Scientist: A glutamate sits right beside a patch of leucines and phenylalanines on our target, an AraC-like DNA-binding protein from Gammaproteobacteria.

The target sequence is: MALSLPLPHDPRLQQIGDSLQVHLDDPRTLMDWSRCLGASEKTLSRLFQRETGLTFRAWRQRLRLLSALTLLEQGDSVTAVALGCGYDSPSAFISVFRQQFGTTPGNFFMY

The starting minibinder is: MKEERKKKIRKILKQIIRLIRKIERLKEILENKSDELSEEEKERIRRKIKFLEIILDFYIFLLKQEIRREGEKHGHFALS

Predicted complex (target, then binder):
Amino acid sequence: MALSLPLPHDPRLQQIGDSLQVHLDDPRTLMDWSRCLGASEKTLSRLFQRETGLTFRAWRQRLRLLSALTLLEQGDSVTAVALGCGYDSPSAFISVFRQQFGTTPGNFFMY
Amino acid sequence: MKEERKKKIRKILKQIIRLIRKIERLKEILENKSDELSEEEKERIRRKIKFLEIILDFYIFLLKQEIRREGEKHGHFALS
Repeated sequence: MALSLPLPHDPRLQQIGDSLQVHLDDPRTLMDWSRCLGASEKTLSRLFQRETGLTFRAWRQRLRLLSALTLLEQGDSVTAVALGCGYDSPSAFISVFRQQFGTTPGNFFMY
Repeated sequence: MKEERKKKIRKILKQIIRLIRKIERLKEILENKSDELSEEEKERIRRKIKFLEIILDFYIFLLKQEIRREGEKHGHFALS
């Protein structure tokens, strides 16, 4: 599927991914993570791209989007989903959703 | 510790089964009632199937992550 989330293999990348899955709205950049892990940001950036085909930012955005989609499917409001998954606003989430699915969340789930 | 992870795995599996059943029902409608549906209705069902398949793939990702964490903690790789 076009939106599948590739798994990184490096233990440091897995640690980042594990933390983000618990704290979806964590704003830390890859530079912030490199300081926490005691690793070079360049090294982590290259590994992310090599192992997943995505930049850290793109990988995080996809994780957040996929998490948001599960919550929407379960009936959570657009506002709660957007803010809980780390989007700046409901409008920011609606924009990303529209780009991916061609319509707004409201229209997509309406008859 | 171990109980929390088992509970999480069970929740993920429950969602996977639920989604598989939901997708199967929609595919049966497309297969068996195609002549009764407009092209617009068929397209709406196809989009819903694709949406649910995306979510299903993500639950499978989450399951793989929990299995990896269990294997690392206990030194065993249960699935590949």

How do they meet?

Colleague: That glutamate, target E73, forms salt bridges with R18 and K22 on the binder's first helix. The second helix supplies most other contacts, from target F101 and F108 across to the loop holding L5 and L7. All structures and outcomes here are model predictions, untested by experiment.

Scientist: In which direction do the binder replacements E53->D, F58->L, K64->R and Q65->R push predicted binding?

Colleague: Sharply downward, so the starting sequence remains the parent. On the second helix, E53 originally touches target M1, F58 lies against target L63, L66, S67 and T70, and K64 and Q65 meet target L7. The candidate cannot be placed reliably, and no single replacement can be blamed.

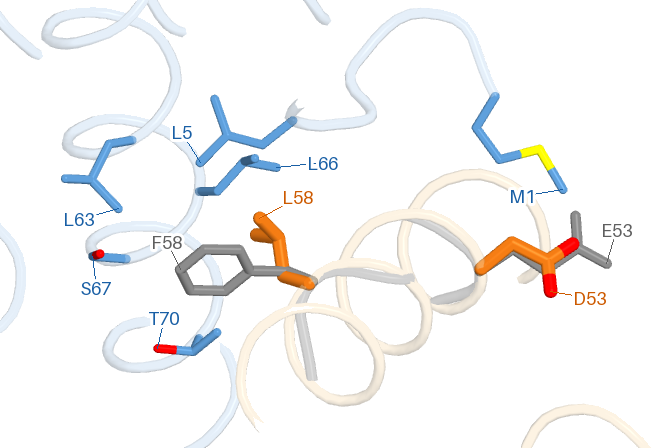
F58->L and E53->D overlaid on the earlier pose near target M1, L63 and L66, with old side chains gray, new ones orange and target residues blue. The close-ups each come from a single predicted structure, whose polar contacts are dashed; the discussion ignores those that don't recur across predictions.

Scientist: Is predicted binding preserved, improved or reduced following L19->I, R44->N, F51->I and E53->K?

Colleague: Preserved, and the parent sequence stays. Isoleucine at second-helix position 51 keeps target F101, F108 and F109 but misses L69 and E73. Binder positions 44 and 53 let go of target Y111 and M1, and I55 loses target T70. First-helix I19 settles against target E73, perhaps compensating.

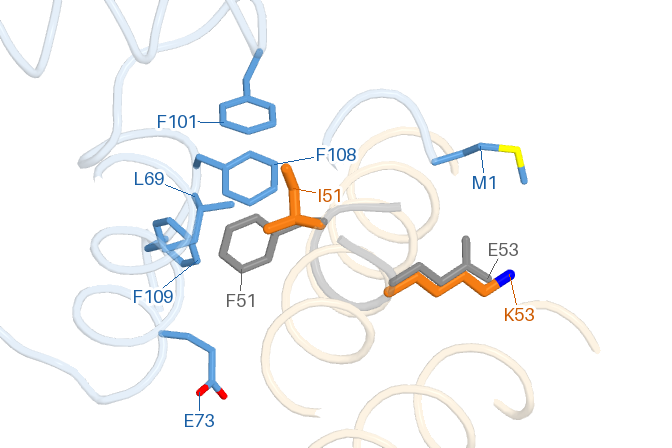
F51->I and E53->K with target M1, L69, E73, F101, F108 and F109.

Scientist: What's the predicted verdict on Q65->V?

Colleague: Favorable: stronger binding, so this becomes the parent sequence. The glutamine rested on target L7, whereas valine only grazes L7, D18 and Q21. Binder F61 now reaches target W59. A compact nonpolar side chain may let the helix settle better, though the contacts hardly explain the gain.

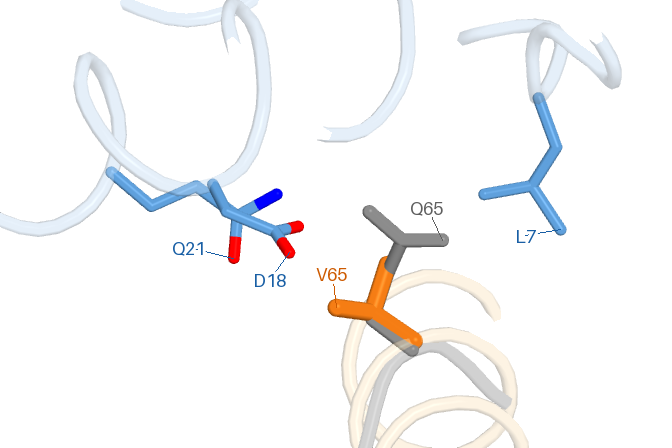
Q65->V with target L7, D18 and Q21.

Scientist: Which way do F51->W, Y59->E, F61->M and K64->V push predicted binding?

Colleague: Far downward, and the candidate is dropped. Binder W51 meets target F101, T103 and F108 but gives up L69, E73 and F109, suggesting a poor fit for the larger ring. Binder E59 hydrogen-bonds to target T70 instead of Q74, M61 loses target W59, and V64 leaves target L7. Any of these could contribute.

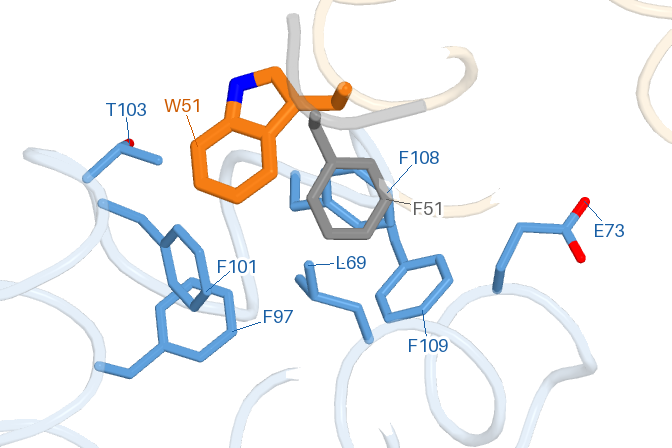
F51->W with target L69, E73, F101, T103, F108 and F109.

Scientist: Is binding expected to be preserved, improved or reduced after R47->E, F51->Y, F61->M and R68->A?

Colleague: Greatly reduced; the parent sequence stands. No dependable pose emerges. Alanine cannot reproduce binder R68's salt bridge to target D18, and the other replacements alter side chains facing hydrophobic surface, so there are several suspects.

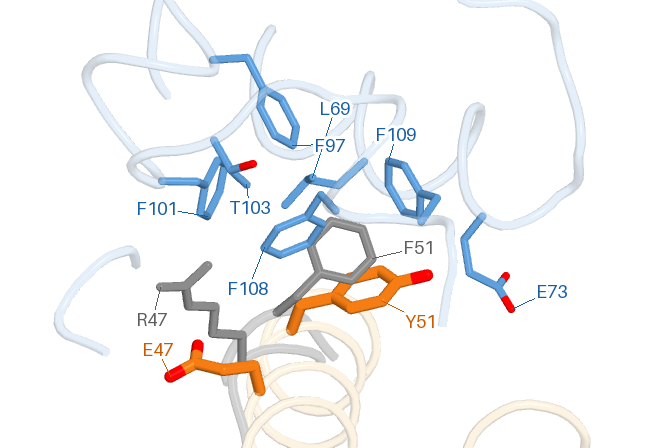
F51->Y and R47->E near target E73, F101, F108 and F109.

Scientist: What's the verdict on L19->T, K48->S, F51->E and F58->H?

Colleague: Unfavorable: much weaker predicted binding, so none is kept. The binder adopts a different pose, with none of these positions holding the target. Putting polar groups where two phenyl rings covered nonpolar surface is a plausible cause.

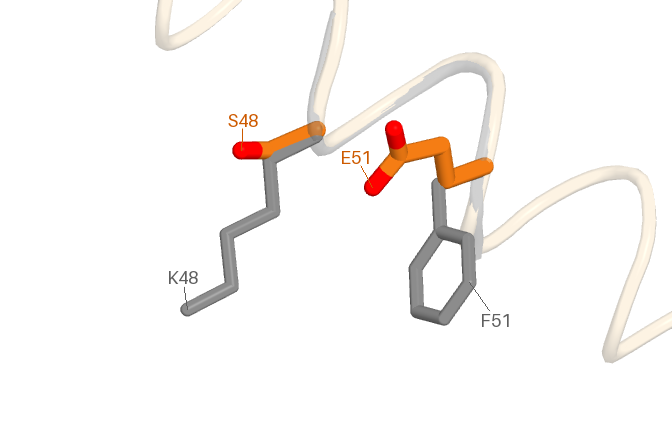
F51->E and K48->S, with the old binder overlaid on the new pose and no target residue close enough to show.

Scientist: Where do L19->A, R47->K, F58->L and V65->I send predicted binding?

Colleague: Steeply downward, leaving the parent sequence in place. The docking becomes uncertain. Binder L19, R47 and V65 only brushed the target, so suspicion falls on F58->L: leucine may cover target L63 and L66 less well than a flat ring.

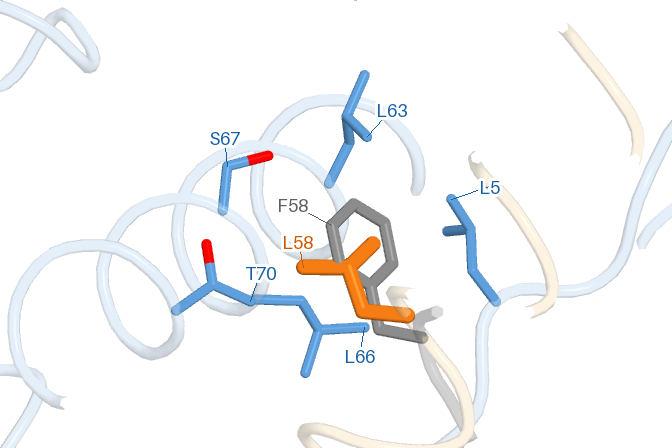
F58->L with target L5, L63, L66, S67 and T70.

Scientist: Is modelled binding preserved, improved or reduced following L19->R, F51->Y, I54->M and V65->S?

Colleague: Reduced, so we keep the parent sequence. Binder Y51 retains the ring's contacts and hydrogen-bonds to the target backbone at L69 and E73. M54 trades target L3 for L66 and L69, and S65 hydrogen-bonds to target Q21. R19 gains a salt bridge to target E73 while R18 loses its own. The contacts don't explain the decline, though new polar bonds may not repay the cost of shedding water.

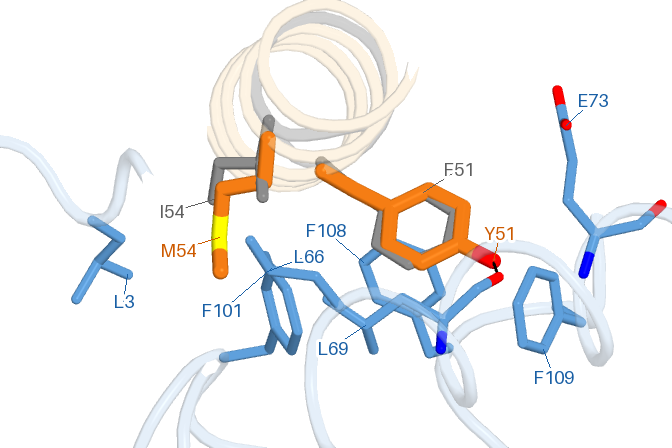
F51->Y and I54->M with target L3, L66, L69, E73 and F101.

Scientist: What's the predicted verdict on F58->R, F61->V, L62->N and R68->E?

Colleague: Unfavorable: far weaker binding, and nothing carries forward. The candidate has no trustworthy placement. It removes two rings from leucine-rich surface and puts a negative charge where binder R68 paired with target D18, all plausibly costly.

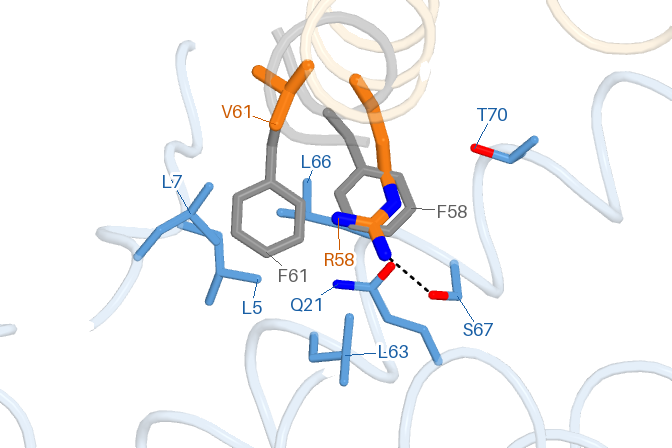
F58->R and F61->V near target L5, L7, L63 and L66.

Scientist: In which direction does F61->Y push predicted binding?

Colleague: Nowhere; it stays put, as does the parent sequence. Tyrosine still lies against the target's loop residues L5 and L7, although it loses target W59. That contact therefore seems dispensable.

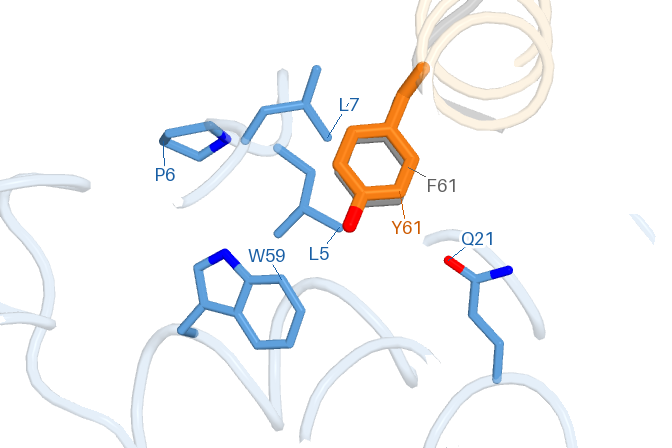
F61->Y with target L5, L7 and W59.

Scientist: Is predicted binding preserved, improved or reduced by R44->D?

Colleague: Preserved, with no change of parent sequence. In this background, neither residue at this early second-helix position holds the target, which probably explains why reversing the charge matters little.

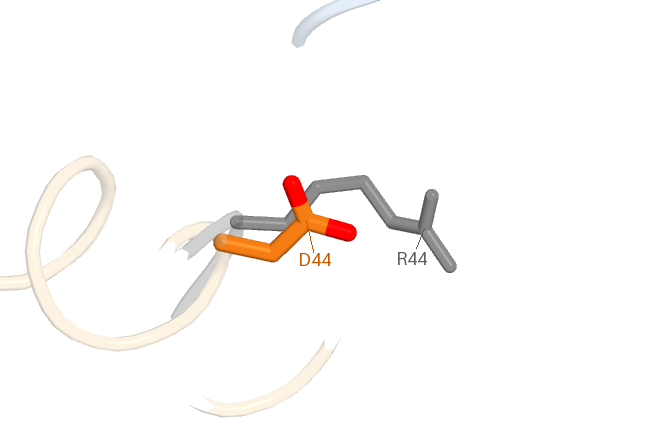
R44->D, with no target residue close enough to show.

Scientist: What's the verdict on H74->I?

Colleague: Indifferent: no real predicted change, so it isn't adopted. This position, late in the binder's second helix, makes no lasting target contact before or after.

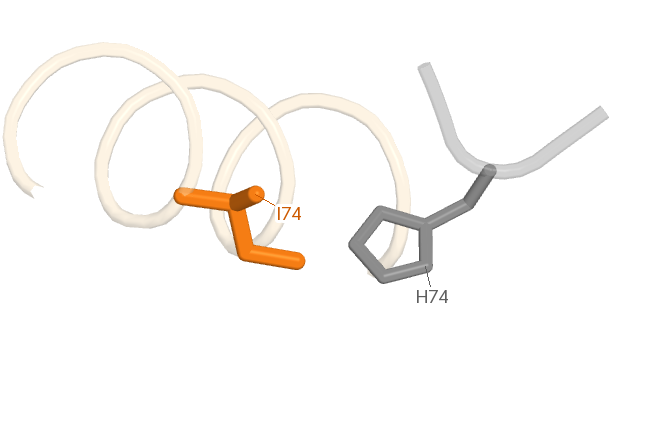
H74->I, with the old binder overlaid on the new pose and no target residue within drawing range.

Scientist: Which way does I29->M move predicted binding?

Colleague: It stays level, and the parent sequence keeps I29. Neither hydrophobic side chain engages the target consistently from this first-helix position.

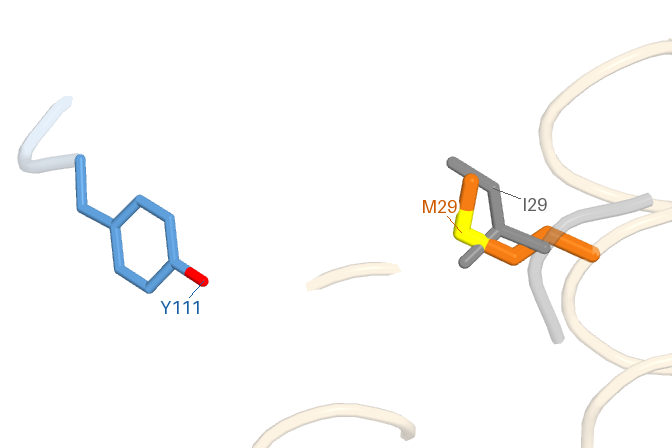
I29->M with target Y111.

Scientist: And is binding preserved, improved or reduced following I45->M?

Colleague: Preserved in the prediction, so the parent sequence stands. Methionine, like isoleucine, finds no stable target partner from this spot on the second helix.

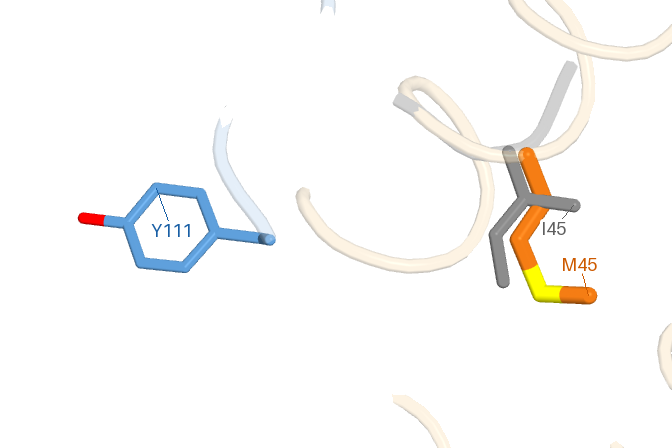
I45->M with target Y111.

Scientist: What's the predicted verdict on S34->A, F51->I, D57->H and F61->Y?

Colleague: Unfavorable: much weaker binding, and the candidate is set aside. Binder I51 holds only target F108 and F109, now missing F101 as well as L69 and E73. Y61 was harmless alone, and positions 34 and 57 stay out of steady contact. Thinner packing at 51 may contribute, but isoleucine was tolerated earlier, so context seems to matter.

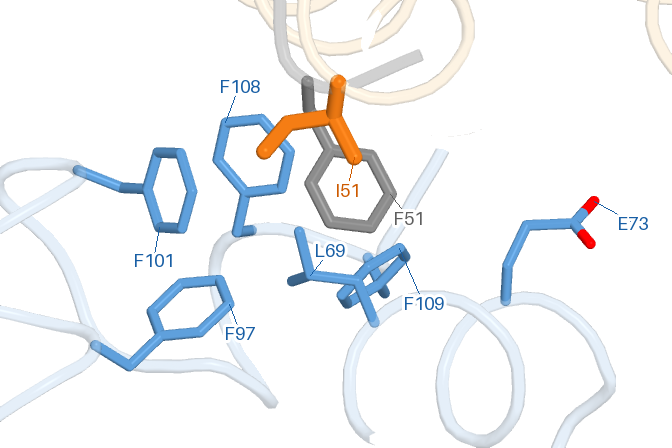
F51->I with target L69, E73, F101, F108 and F109.

Scientist: In which direction does F58->E push predicted binding?

Colleague: Far downward; the parent sequence keeps F58. This replacement alone leaves the binder without a credible pose. The ring covered target L63, L66, S67 and T70, and a carboxylate there would probably shed water without finding a countercharge.

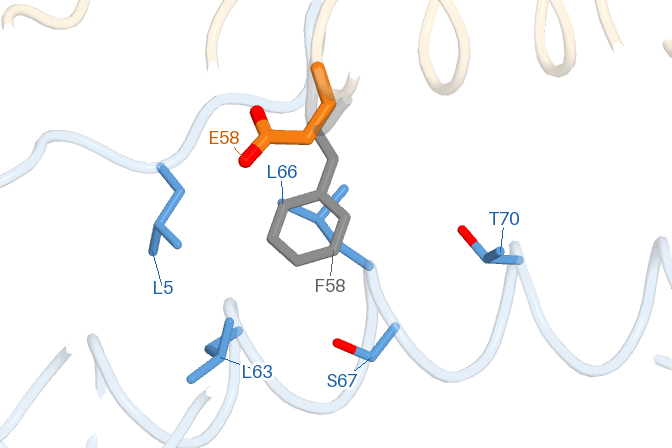
F58->E with target L5, L63, L66, S67 and T70.

Scientist: Is predicted binding preserved, improved or reduced following Q15->E, R47->M, L52->F and F61->Y?

Colleague: Improved, and all four enter the parent sequence. Binder M47 rests on target F101, which arginine only skimmed. Nearby, binder K48 gains target F108, while K50 meets F101 and hydrogen-bonds to the target's Q100 backbone. F52 still touches target E73, and Y61 target L5 and L7. On the other hand, first-helix E15 brings a like charge near target E73, and binder K22 loses its salt bridge. Better packing around the target's phenylalanines may outweigh that, but no replacement can take sole credit.

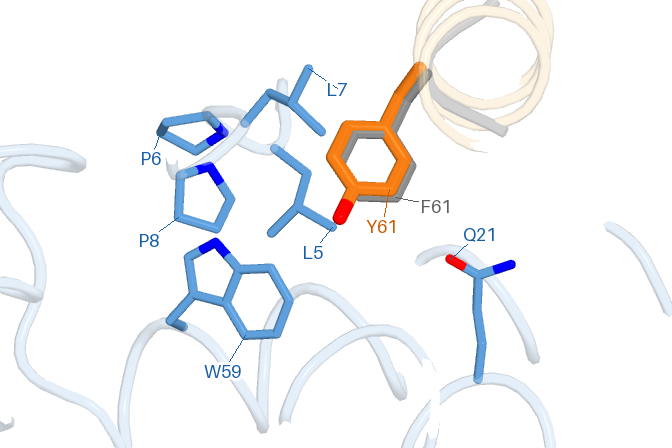
F61->Y with target L5, L7 and W59.

Scientist: What's the verdict on F58->W?

Colleague: Unfavorable: far weaker predicted binding, so F58 stays. Tryptophan keeps target L63, L66 and T70, trading S67 for L5, while binder D57 loses target M1. Those modest shifts don't explain so large a drop, but the site appears to select for shape as well as hydrophobicity.

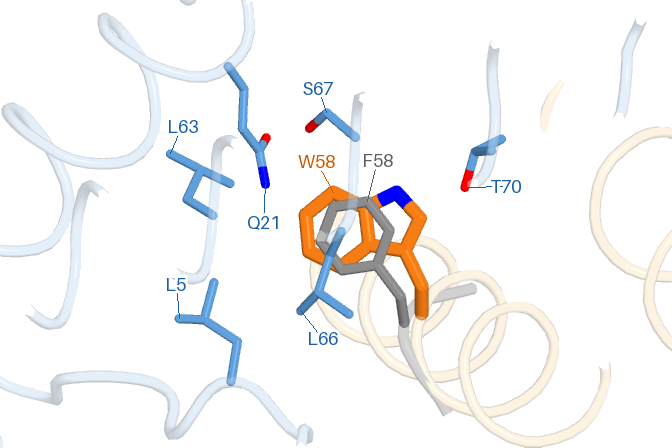
F58->W with target L5, L63, L66, S67 and T70.

Scientist: Where do K48->P, F51->G, F58->K and R68->Y push predicted binding?

Colleague: Sharply downward, and the parent sequence is retained. The pose shifts: binder G51 and K58 scarcely reach the target, Y68 loses target Q14 and D18, and P48 loses the hydrogen bond to target F108's backbone. Proline and glycine also tend to destabilize helices. Binder K22 regains its salt bridge to target E73, apparently too little to compensate.

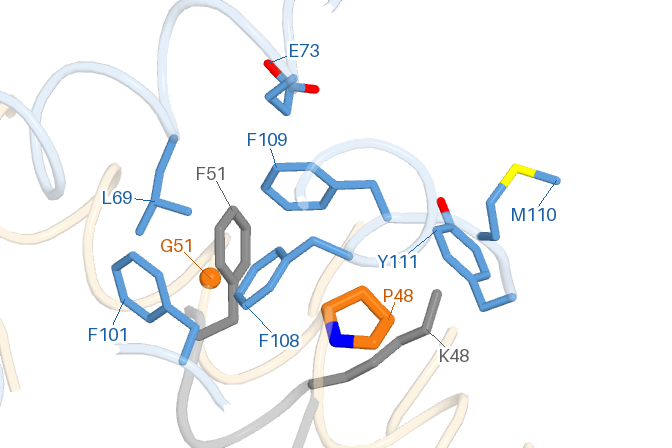
F51->G and K48->P with target F101, F108, F109 and Y111.

Scientist: Which design comes out best overall?

Colleague: The one carrying Q65->V, Q15->E, R47->M, L52->F and F61->Y. It is predicted to bind far better than the start, with a confidently modelled interface.

Its sequence is: MKEERKKKIRKILKEIIRLIRKIERLKEILENKSDELSEEEKERIRMKIKFFEIILDFYIYLLKVEIRREGEKHGHFALS

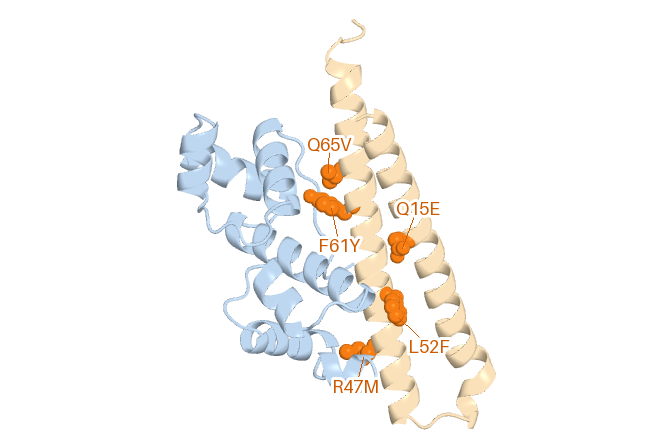
The final complex, target pale blue and binder pale orange, with side chains that differ from the start as orange spheres.

Scientist: So what does this target want from a binder?

Colleague: The predictions favor a helix presenting a hydrophobic stripe. The clearest preference is phenylalanine at binder position 58, against target L63 and L66. Phenylalanine also looks safest at 51, among target L69, F101, F108 and F109, although it was never replaced alone. I54 and I55 fill in between them. Position 61 takes phenylalanine or tyrosine against target L5 and L7, and 65 favors valine over glutamine. Methionine at 47 may help cover target F101.

At the edges, the favored design keeps binder R18 opposite target E73, and R68 and R69 opposite target D18. The predictions argue against charge or extra bulk at 58, against stripping several rings at once, and against counting on new hydrogen bonds or changes outside the interface to strengthen binding.